# Fitting an antibody Fv to a peptidyl-prolyl cis-trans isomerase

How do you grip a surface where greasy side chains, charged arginines and glycine-rich loops sit side by side? That is the problem on this peptidyl-prolyl cis-trans isomerase, where a binder has to cover hydrophobic patches without leaving polar groups buried and unpaired. All complexes here are computer models, and all binding outcomes are predictions drawn from them.

Target: MEITQTTIEVIKPGDGVNFPSAGDIVTLHYIGTLTDGKVFDSTRDRNSPLTMRIGVGQVIIGLDNAILLMSLGARCRLEIPAHDAYGSRGAGTAIPPNAALIYDVELLGIKQ

Starting Fv: VH: QVQLVQSGAEVKKPGESVKVSCKASGYTFKHYLIHWVRQAPGQGLEWMGWIMIDKGKTQYNEKFKGRVTITADKSTSTAYMELSSLRSEDTAVYYCARNVQAVIYWGQGTTVTVSS VL: DIQMTQSPSSLSASVGDRVTITCKASQNVFFFVAWYQQKPGKAPKLLISSAYTLQSGVPSRFSGSGSGTDFTLTISSLQPEDFATYFCQQDLGDAWTFGQGTKVEIK

Modelled complex:
């Protein structure tokens, strides 16, 4: 499978009306995997949601952009090509160079 | 290619104010936080506050609240930090910084010396 | 605010030694930790972002590890140019906080 652009597949629809804007604080659950299914990061393993400011460059561009398109309560499968992720450098030992990433992301909260 | 260029060194007297500029280039300025951080001689790094350029929203370290004002000029892609009622302990190198795609970029620093 | 506590505050080492510096956050910061090198009179140089992502131009002898609250910077074989002060930083919170620094000195 060749992933050429960041795509969003809805697993559970959100409310369809409340979307985060760039600079909002979001609360997320996520599981990040390589395309072969190896998990490199997960908030669900520790039941510890991430609260962070979205759309301001704090995370890879594929996540930053995709989460702005999710409504409150949505759970989505994201396919993120390497150029929207960690590119040719990868990230430590867990994410090899030129790796596409799969995220299962749930938007639990939005605070302006 | 992301670059933050700061204004030049300043020498001030106690009680005066200083305004340091930080011009951002290489990426769209409007959706990013610009952070201000200082380092006094022989000391660690101390966060002062941030501005969200497109919305003008700010947050300040309580230590400086009342003396620090962070502003931005969207048309010139420039952020400013003004520190008032200067004291000798405000002598430091002042930096601006921003996140771009999970990487933090720093300006070159601006030395502010406060002496009587 | 999230406190970042480094240890040790200083260490003496020889060229070729393996050096390990640790940083503990007062609460979960996930992977939002950066490591910096600073030489006297110079701005901090970013070495590692997101706990383990090596910056362009940084030698591969530098590595980062950890998640949550416990983070480590490792220099696998110390070189003469590596004698400097190293800082950790969390950037999860809006209010950035920095470790107090670890001075690496020649033995």
């Amino acid at each position: 499978m060749e992933i050429t652009q960041t795509t969003i597949e809805v697993i559970k629809p959100g409310d369809g009306v409340n979307f985060p804007s760039a600079g909002d604080i979001v609360t997320l659950h996520y599981i990040g995997t390589l395309t072969d299914g190896k998990v490199f990061d997960s908030t669900r393993d520790r039941n510890s949601p991430l609260t962070m400011r979205i759309g301001v460059g704090q995370v890879i561009i594929g996540l930053d952009n995709a989460i702005l398109l999710m409504s409150l309560g949505a759970r989505c499968r994201l396919e993120i090509p390497a150029h929207d992720a960690y590119g040719s450098r990868g990230a430590g030992t867990a994410i090899p160079p030129n790796a596409a990433l799969i995220y299962d992301v749930e938007l639990l909260g939005i605070k302006q | 290619q992301v670059q933050l260029v700061q204004s030049g060194a300043e020498v001030k007297k106690p009680g005066e104010s200083v305004k340091v500029s930080c011009k951002a280039s290489g990426y769209t300025f409007k959706h990013y936080l610009i952070h201000w951080v200082r380092q006094a001689p022989g000391q660690g790094l101390e966060w002062m506050g941030w501005i969200m350029i497109d919305k003008g929203k700010t947050q300040y370290n309580e230590k400086f609240k009342g003396r620090v004002t962070i502003t931005a000029d969207k048309s010139t892609s420039t952020a400013y930090m003004e520190l008032s009622s200067l004291r000798s302990e405000d002598t430091a190198v002042y930096y601006c910084a921003r996140n771009v795609q999970a990487v933090i970029y720093w300006g070159q620093g601006t030395t502010v010396t406060v002496s009587s | 605010d999230i406190q970042m506590t480094q240890s040790p505050s200083s260490l003496s080492a020889s060229v070729g030694d393996r050096v390990t510096i640790t940083c503990k956050a007062s609460q979960n910061v996930f992977f939002f930790v950066a490591w910096y090198q600073q030489k006297p009179g110079k701005a901090p140089k970013l070495l590692i972002s997101s706990a383990y992502t090596l910056q362009s131009g940084v030698p591969s002898r530098f590595s980062g590890s950890g998640s949550g609250t416990d983070f480590t910077l490792t220099i696998s074989s110390l070189q003469p140019e590596d004698f400097a002060t190293y800082f950790c930083q969390q950037d999860l919170g809006d209010a950035w906080t920095f470790g107090q620094g670890t001075k690496v000195e020649i033995k």

Numbering runs sequentially along each chain. Each trial is built on the current lead, the best design so far.

## The light-chain face and heavy CDR-H2

Trial 1 combines light Phe31Leu with light Leu92Tyr, which presumably makes the binder inferior to the starting design. Position 31 keeps a faint touch on target Asp41 but leaves Tyr30. Light Leu92 hydrogen-bonds through its backbone to target Gln58, whereas the tyrosine packs against Leu50 and Thr51 and bonds to the Thr51 backbone. Light Phe30 also loses target Thr43. The larger ring may disturb its neighbours, but either swap could be responsible.

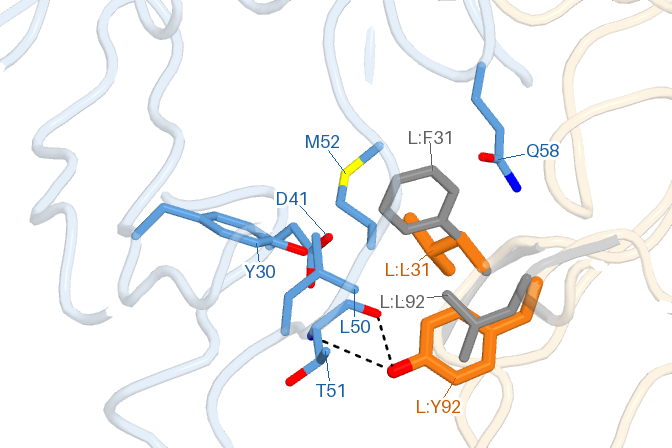
Light Leu92Tyr and Phe31Leu near target Tyr30, Asp41, Leu50, Thr51 and Gln58, with old side chains gray, new ones orange and target residues blue. Throughout, dashed lines are the polar contacts of just the one model drawn; some don't hold up in repeat predictions, and the text doesn't count them.

Trial 2 carries heavy Met52Thr and light Leu54Asp, and underperforms the current lead in predicted binding. Methionine rests on target Gly23, while the shorter threonine finds no steady partner. Aspartate, like leucine, only grazes target Arg89, so no salt bridge forms. Heavy Lys55 loses its bond to the target Ala22 backbone, and light Tyr52 slips off Gly92. The two swaps' effects cannot be separated.

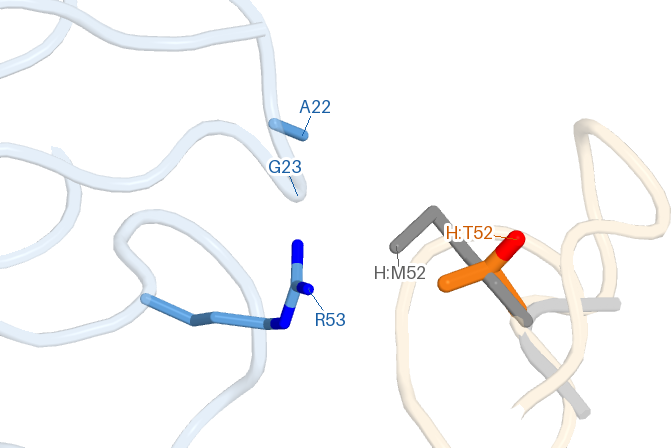
Heavy Met52Thr beside target Ala22, Gly23 and Arg53.

## CDR-H3 and the flanking light loops

Trial 3 is heavy Ala102Leu, and its modelled hold on the target is far looser than the current lead's. Alanine packs against target Val59 and makes a backbone-to-backbone hydrogen bond with Gly57. The leucine variant cannot be placed on the target with confidence, so it has no contacts to compare. My inference is that leucine reaches too far for a position so close to the target's main chain.

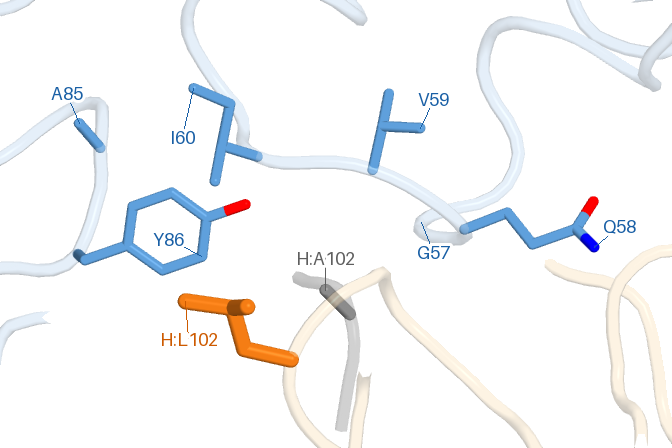
Heavy Ala102Leu, laid onto the earlier design's pose, among target Gly57, Gln58, Val59, Ile60 and Tyr86.

With heavy Val103Gln installed in trial 4, the Fv is expected to be a roughly equivalent binder. Both side chains merely brush target Arg89, so the new amide apparently has little to gain or spoil. Valine stays.

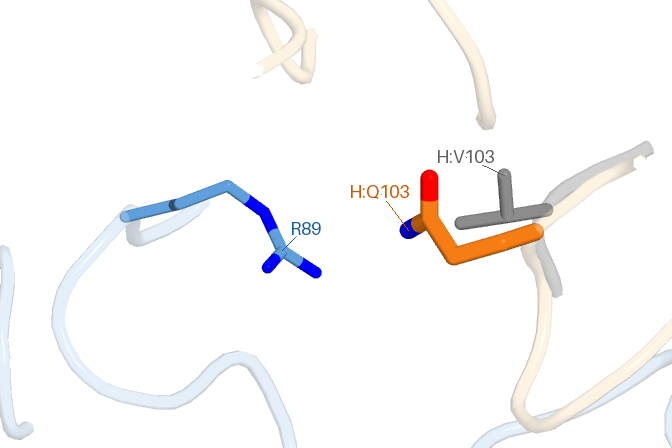
Heavy Val103Gln next to target Arg89.

With heavy Ala102Ser and light Phe30Met introduced in trial 5, predicted affinity falls sharply. Serine's backbone bond goes to target Gln58 instead of Gly57, and the Val59 packing disappears. Light Phe30 spreads across target Thr43, Ser48, Pro49 and Leu50, but methionine keeps only Leu50 and adds Tyr30. Light Asn28 switches from target Ser48 to Arg46, and light Phe32 leaves Leu50. Both a polar group at heavy 102 and the loss of a flat ring are plausible costs.

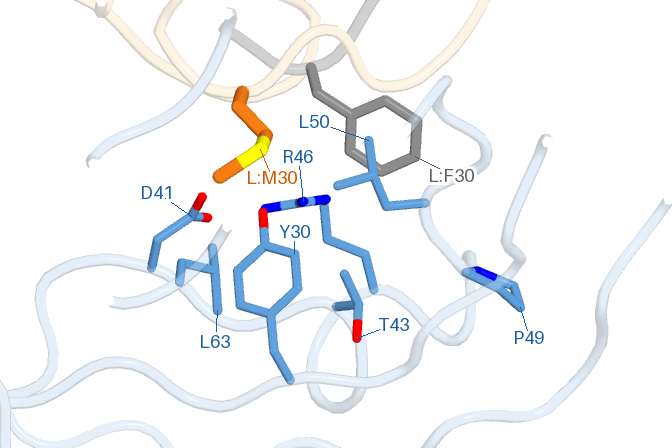
Light Phe30Met near target Tyr30, Thr43, Arg46, Pro49 and Leu50.

Introducing light Leu92Lys in trial 6 is predicted to lower binding. Lysine bonds to the target Thr51 backbone, but the backbone bond to Gln58 goes, and light Phe30 loses target Thr43 and Ser48. A long, charged side chain seems a poor fit beside target Leu50 and Met52, even with a hydrogen-bond partner.

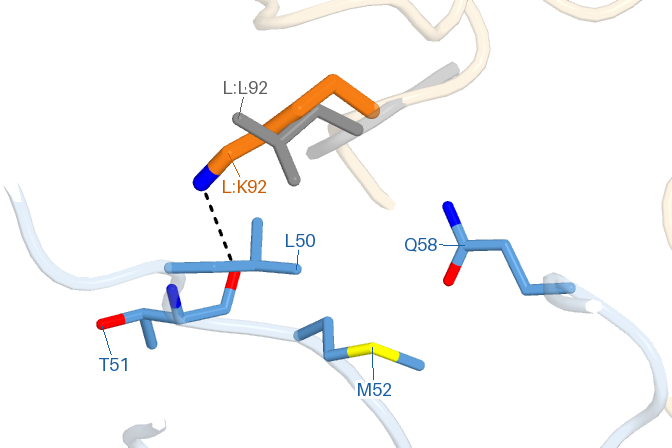
Light Leu92Lys beside target Leu50, Thr51, Met52 and Gln58.

Trial 7, heavy Gln101Asn, presumably makes the binder superior to the current lead. Glutamine packs on target Ile61 and pairs its backbone with Gly57. Asparagine keeps that packing and hydrogen-bonds to the backbones of target Ile61 and Ala85, while its own backbone bonds to Arg89 in place of Gly57. Heavy Asn99 also settles on target Gly57, and heavy Met52 on Ala22. Removing one methylene probably puts the amide where the target's main chain can use it. This variant becomes the current lead.

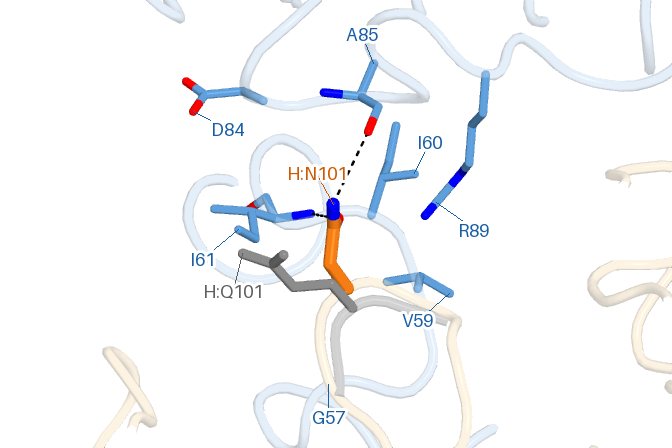
Heavy Gln101Asn among target Gly57, Ile60, Ile61, Ala85 and Arg89.

## The CDR-H2 and CDR-L2 edges

Trial 8 carries heavy Met52Leu and about matches the current lead in computed binding. Methionine's packing on target Ala22 and Gly23 fades to glancing contact with those two and Val56. That packing therefore looks dispensable, at least while a sizeable hydrophobe fills the position. Methionine is retained.

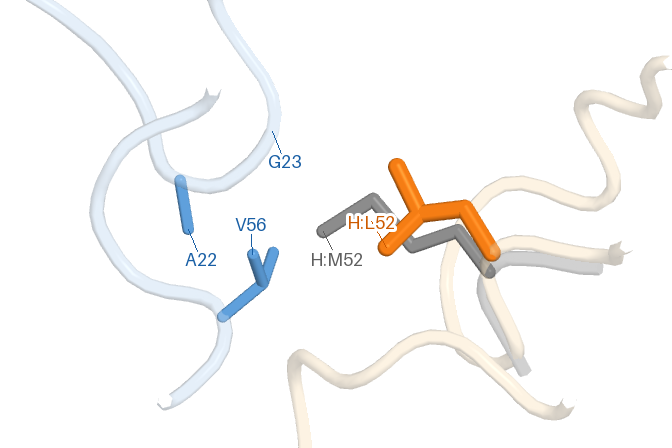
Heavy Met52Leu near target Ala22, Gly23 and Val56.

In trial 9, the light Thr53Ala variant's predicted hold is neither firmer nor looser than the current lead's. Threonine lies against target Arg89, and alanine against Tyr86 and Ala91. One modest contact seems to substitute for another, and threonine stays.

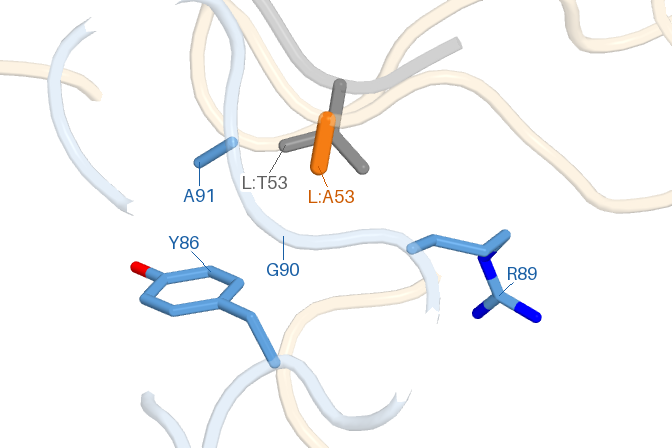
Light Thr53Ala beside target Tyr86, Arg89, Gly90 and Ala91.

## CDR-L3 along the target strand

With light Leu92Gly and light Asp94Ser installed in trial 10, the Fv is expected to be an inferior binder. Glycine hardly reaches target Gln58, and serine gives up the salt bridge to target Arg53. Light Phe32 picks up target Met52, but heavy Asn99 loses Gln58. A floppier loop or the missing charge pair could each account for the drop.

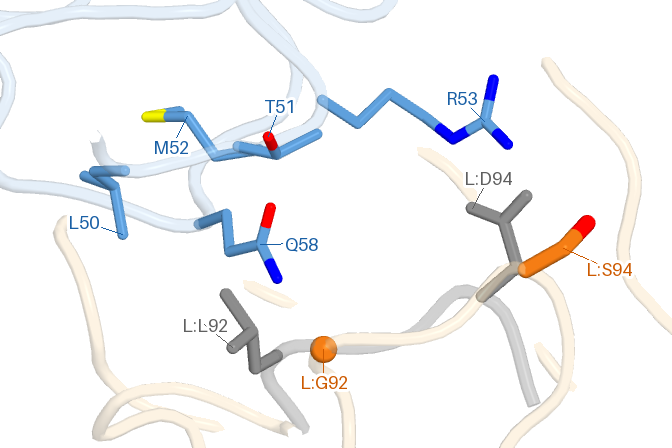
Light Leu92Gly and Asp94Ser facing target Leu50, Thr51, Met52, Arg53 and Gln58.

With light Leu92Phe introduced in trial 11, modelled affinity falls. The ring packs on target Thr51 in place of the backbone bond to Gln58, and heavy Met52 loses target Ala22. Hydrophobicity alone is evidently not enough. As tyrosine hinted, an aromatic ring may be the wrong shape here.

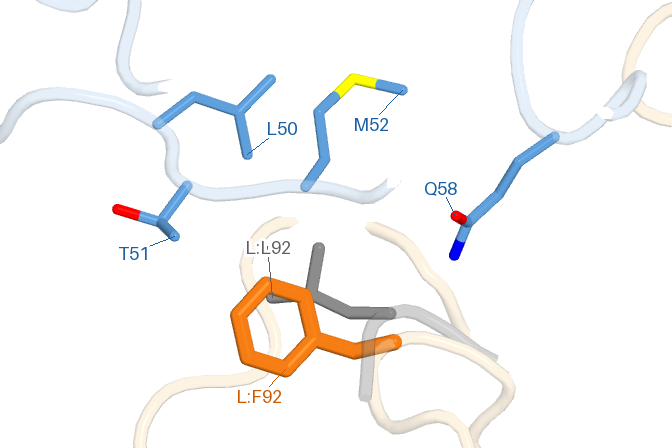
Light Leu92Phe beside target Leu50, Thr51, Met52 and Gln58.

Introducing light Phe32Tyr and light Leu92Asp in trial 12 is predicted to lower binding greatly. Tyrosine preserves the packing on target Leu50 and Val59. Aspartate only skims target Thr51 and Gln58, and a new bond from the light Gly93 backbone to target Arg53 does not rescue the design. I suspect the cost of an unpaired carboxylate near hydrophobic residues, though this pair does not isolate it.

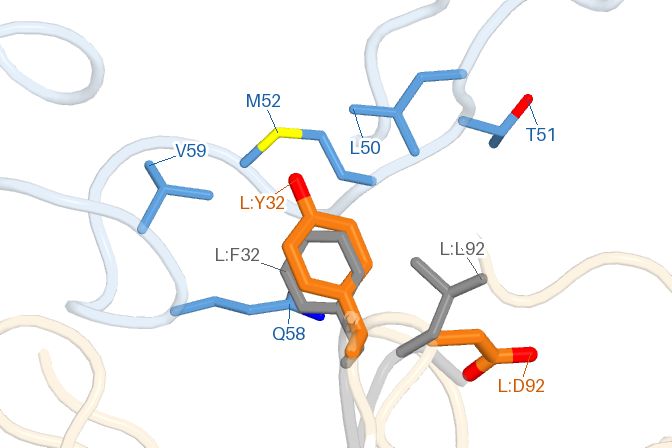
Light Phe32Tyr and Leu92Asp near target Leu50, Thr51, Met52, Gln58 and Val59.

## Around the target's glycine loops

Trial 13 pairs heavy Phe29Tyr with light Tyr52Ala, which presumably makes the binder superior to the current lead. Tyrosine keeps phenylalanine's packing on target Gly55 and adds a hydrogen bond to that residue's backbone, a natural use for a hydroxyl. In the current lead, light Tyr52 only grazes target Ala91 and Gly92, whereas alanine makes a backbone-to-backbone bond with Gly92. Either swap may supply the gain, and both are carried forward.

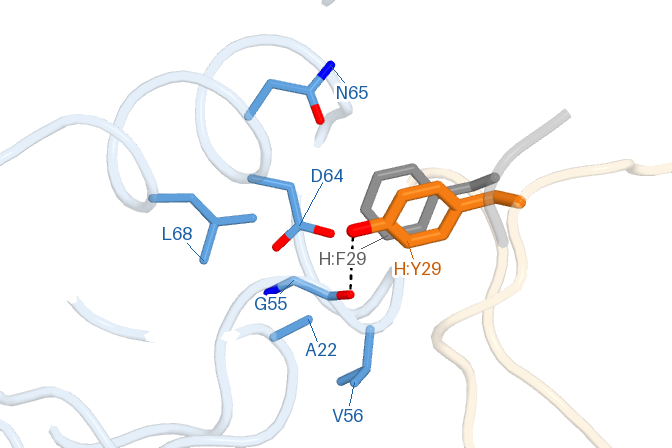
Heavy Phe29Tyr near target Ala22, Gly55, Val56, Asp64 and Asn65.

Trial 14 carries heavy Tyr32Ile and heavy Ala102Val, and roughly matches the new lead in predicted binding. Position 32 gives up a faint contact with target Val56. Valine keeps the Gly57 bond and Val59 packing and also reaches target Ile60 and Tyr86, so this spot seems to have room for a compact branch. Perhaps offsetting that, heavy Tyr29 loses its bond to target Gly55 and light Leu92 its bond to Gln58. Neither swap is kept.

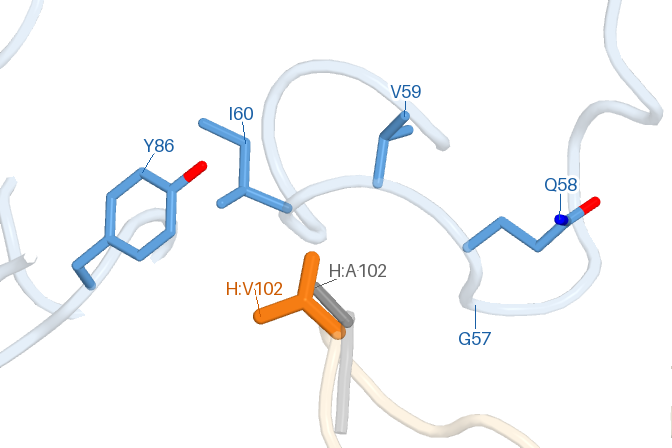
Heavy Ala102Val among target Gly57, Gln58, Val59, Ile60 and Tyr86.

## The Leu50 and Val59 patch

Trial 15 combines light Phe32Tyr with light Leu92Ile, and the modelled hold is about as firm as the current lead's. Tyrosine keeps target Val59 but leaves Leu50 and Gln58. Isoleucine packs on target Leu50 and Met52 without the Gln58 bond, suggesting that side-chain character matters more here than that bond. Light Phe30 loses target Ser48 and Pro49, while light Phe31 gains Tyr86 and CDR-H3 gains Arg89. Since Tyr32 is tolerated here, aspartate looks the likelier culprit in trial 12, although the backgrounds differ. The lead is unchanged.

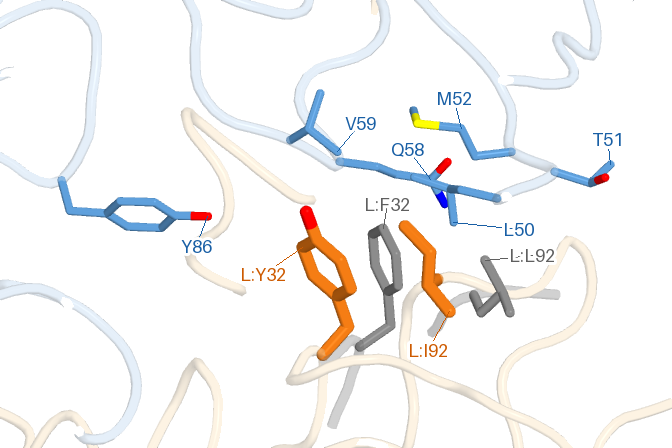
Light Leu92Ile and Phe32Tyr near target Leu50, Met52, Gln58, Val59 and Tyr86.

## What this target wants

The best design comes from trial 13 and carries heavy Gln101Asn, heavy Phe29Tyr and light Tyr52Ala. It is predicted to bind far better than the start, with a confidently modelled interface.

Final Fv: VH: QVQLVQSGAEVKKPGESVKVSCKASGYTYKHYLIHWVRQAPGQGLEWMGWIMIDKGKTQYNEKFKGRVTITADKSTSTAYMELSSLRSEDTAVYYCARNVNAVIYWGQGTTVTVSS VL: DIQMTQSPSSLSASVGDRVTITCKASQNVFFFVAWYQQKPGKAPKLLISSAATLQSGVPSRFSGSGSGTDFTLTISSLQPEDFATYFCQQDLGDAWTFGQGTKVEIK

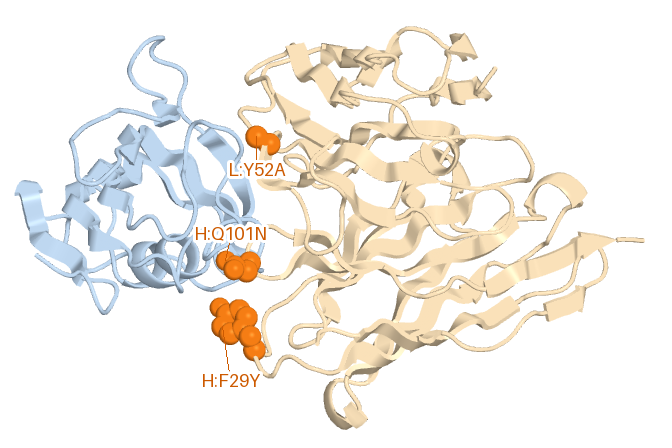
The whole final complex, with the target pale blue, the binder pale orange and side chains that differ from the start as orange spheres.

The predictions favor hydrogen bonds to the target's exposed main chain. Heavy 101 wants a short amide, and in the final model it bonds to the Ile61 and Gly57 backbones. Heavy Tyr29 at target Gly55 and light Ala52 at Gly92 follow the same theme, though they are supported only as a pair. Heavy 102 suits a small hydrophobe against target Val59, either alanine or possibly valine.

On the light chain, the models favor keeping aromatic rings at 30 and 32 over the Leu50 patch, a medium aliphatic residue at 92, and Asp94 opposite target Arg53. Heavy 103 and light 53 look more forgiving, and heavy 52 accepts leucine. Avoid leucine at heavy 102 and aromatic or charged residues at light 92. Be wary, too, of serine at heavy 102 and glycine at light 92, each of which appears only in a pair predicted to bind more weakly.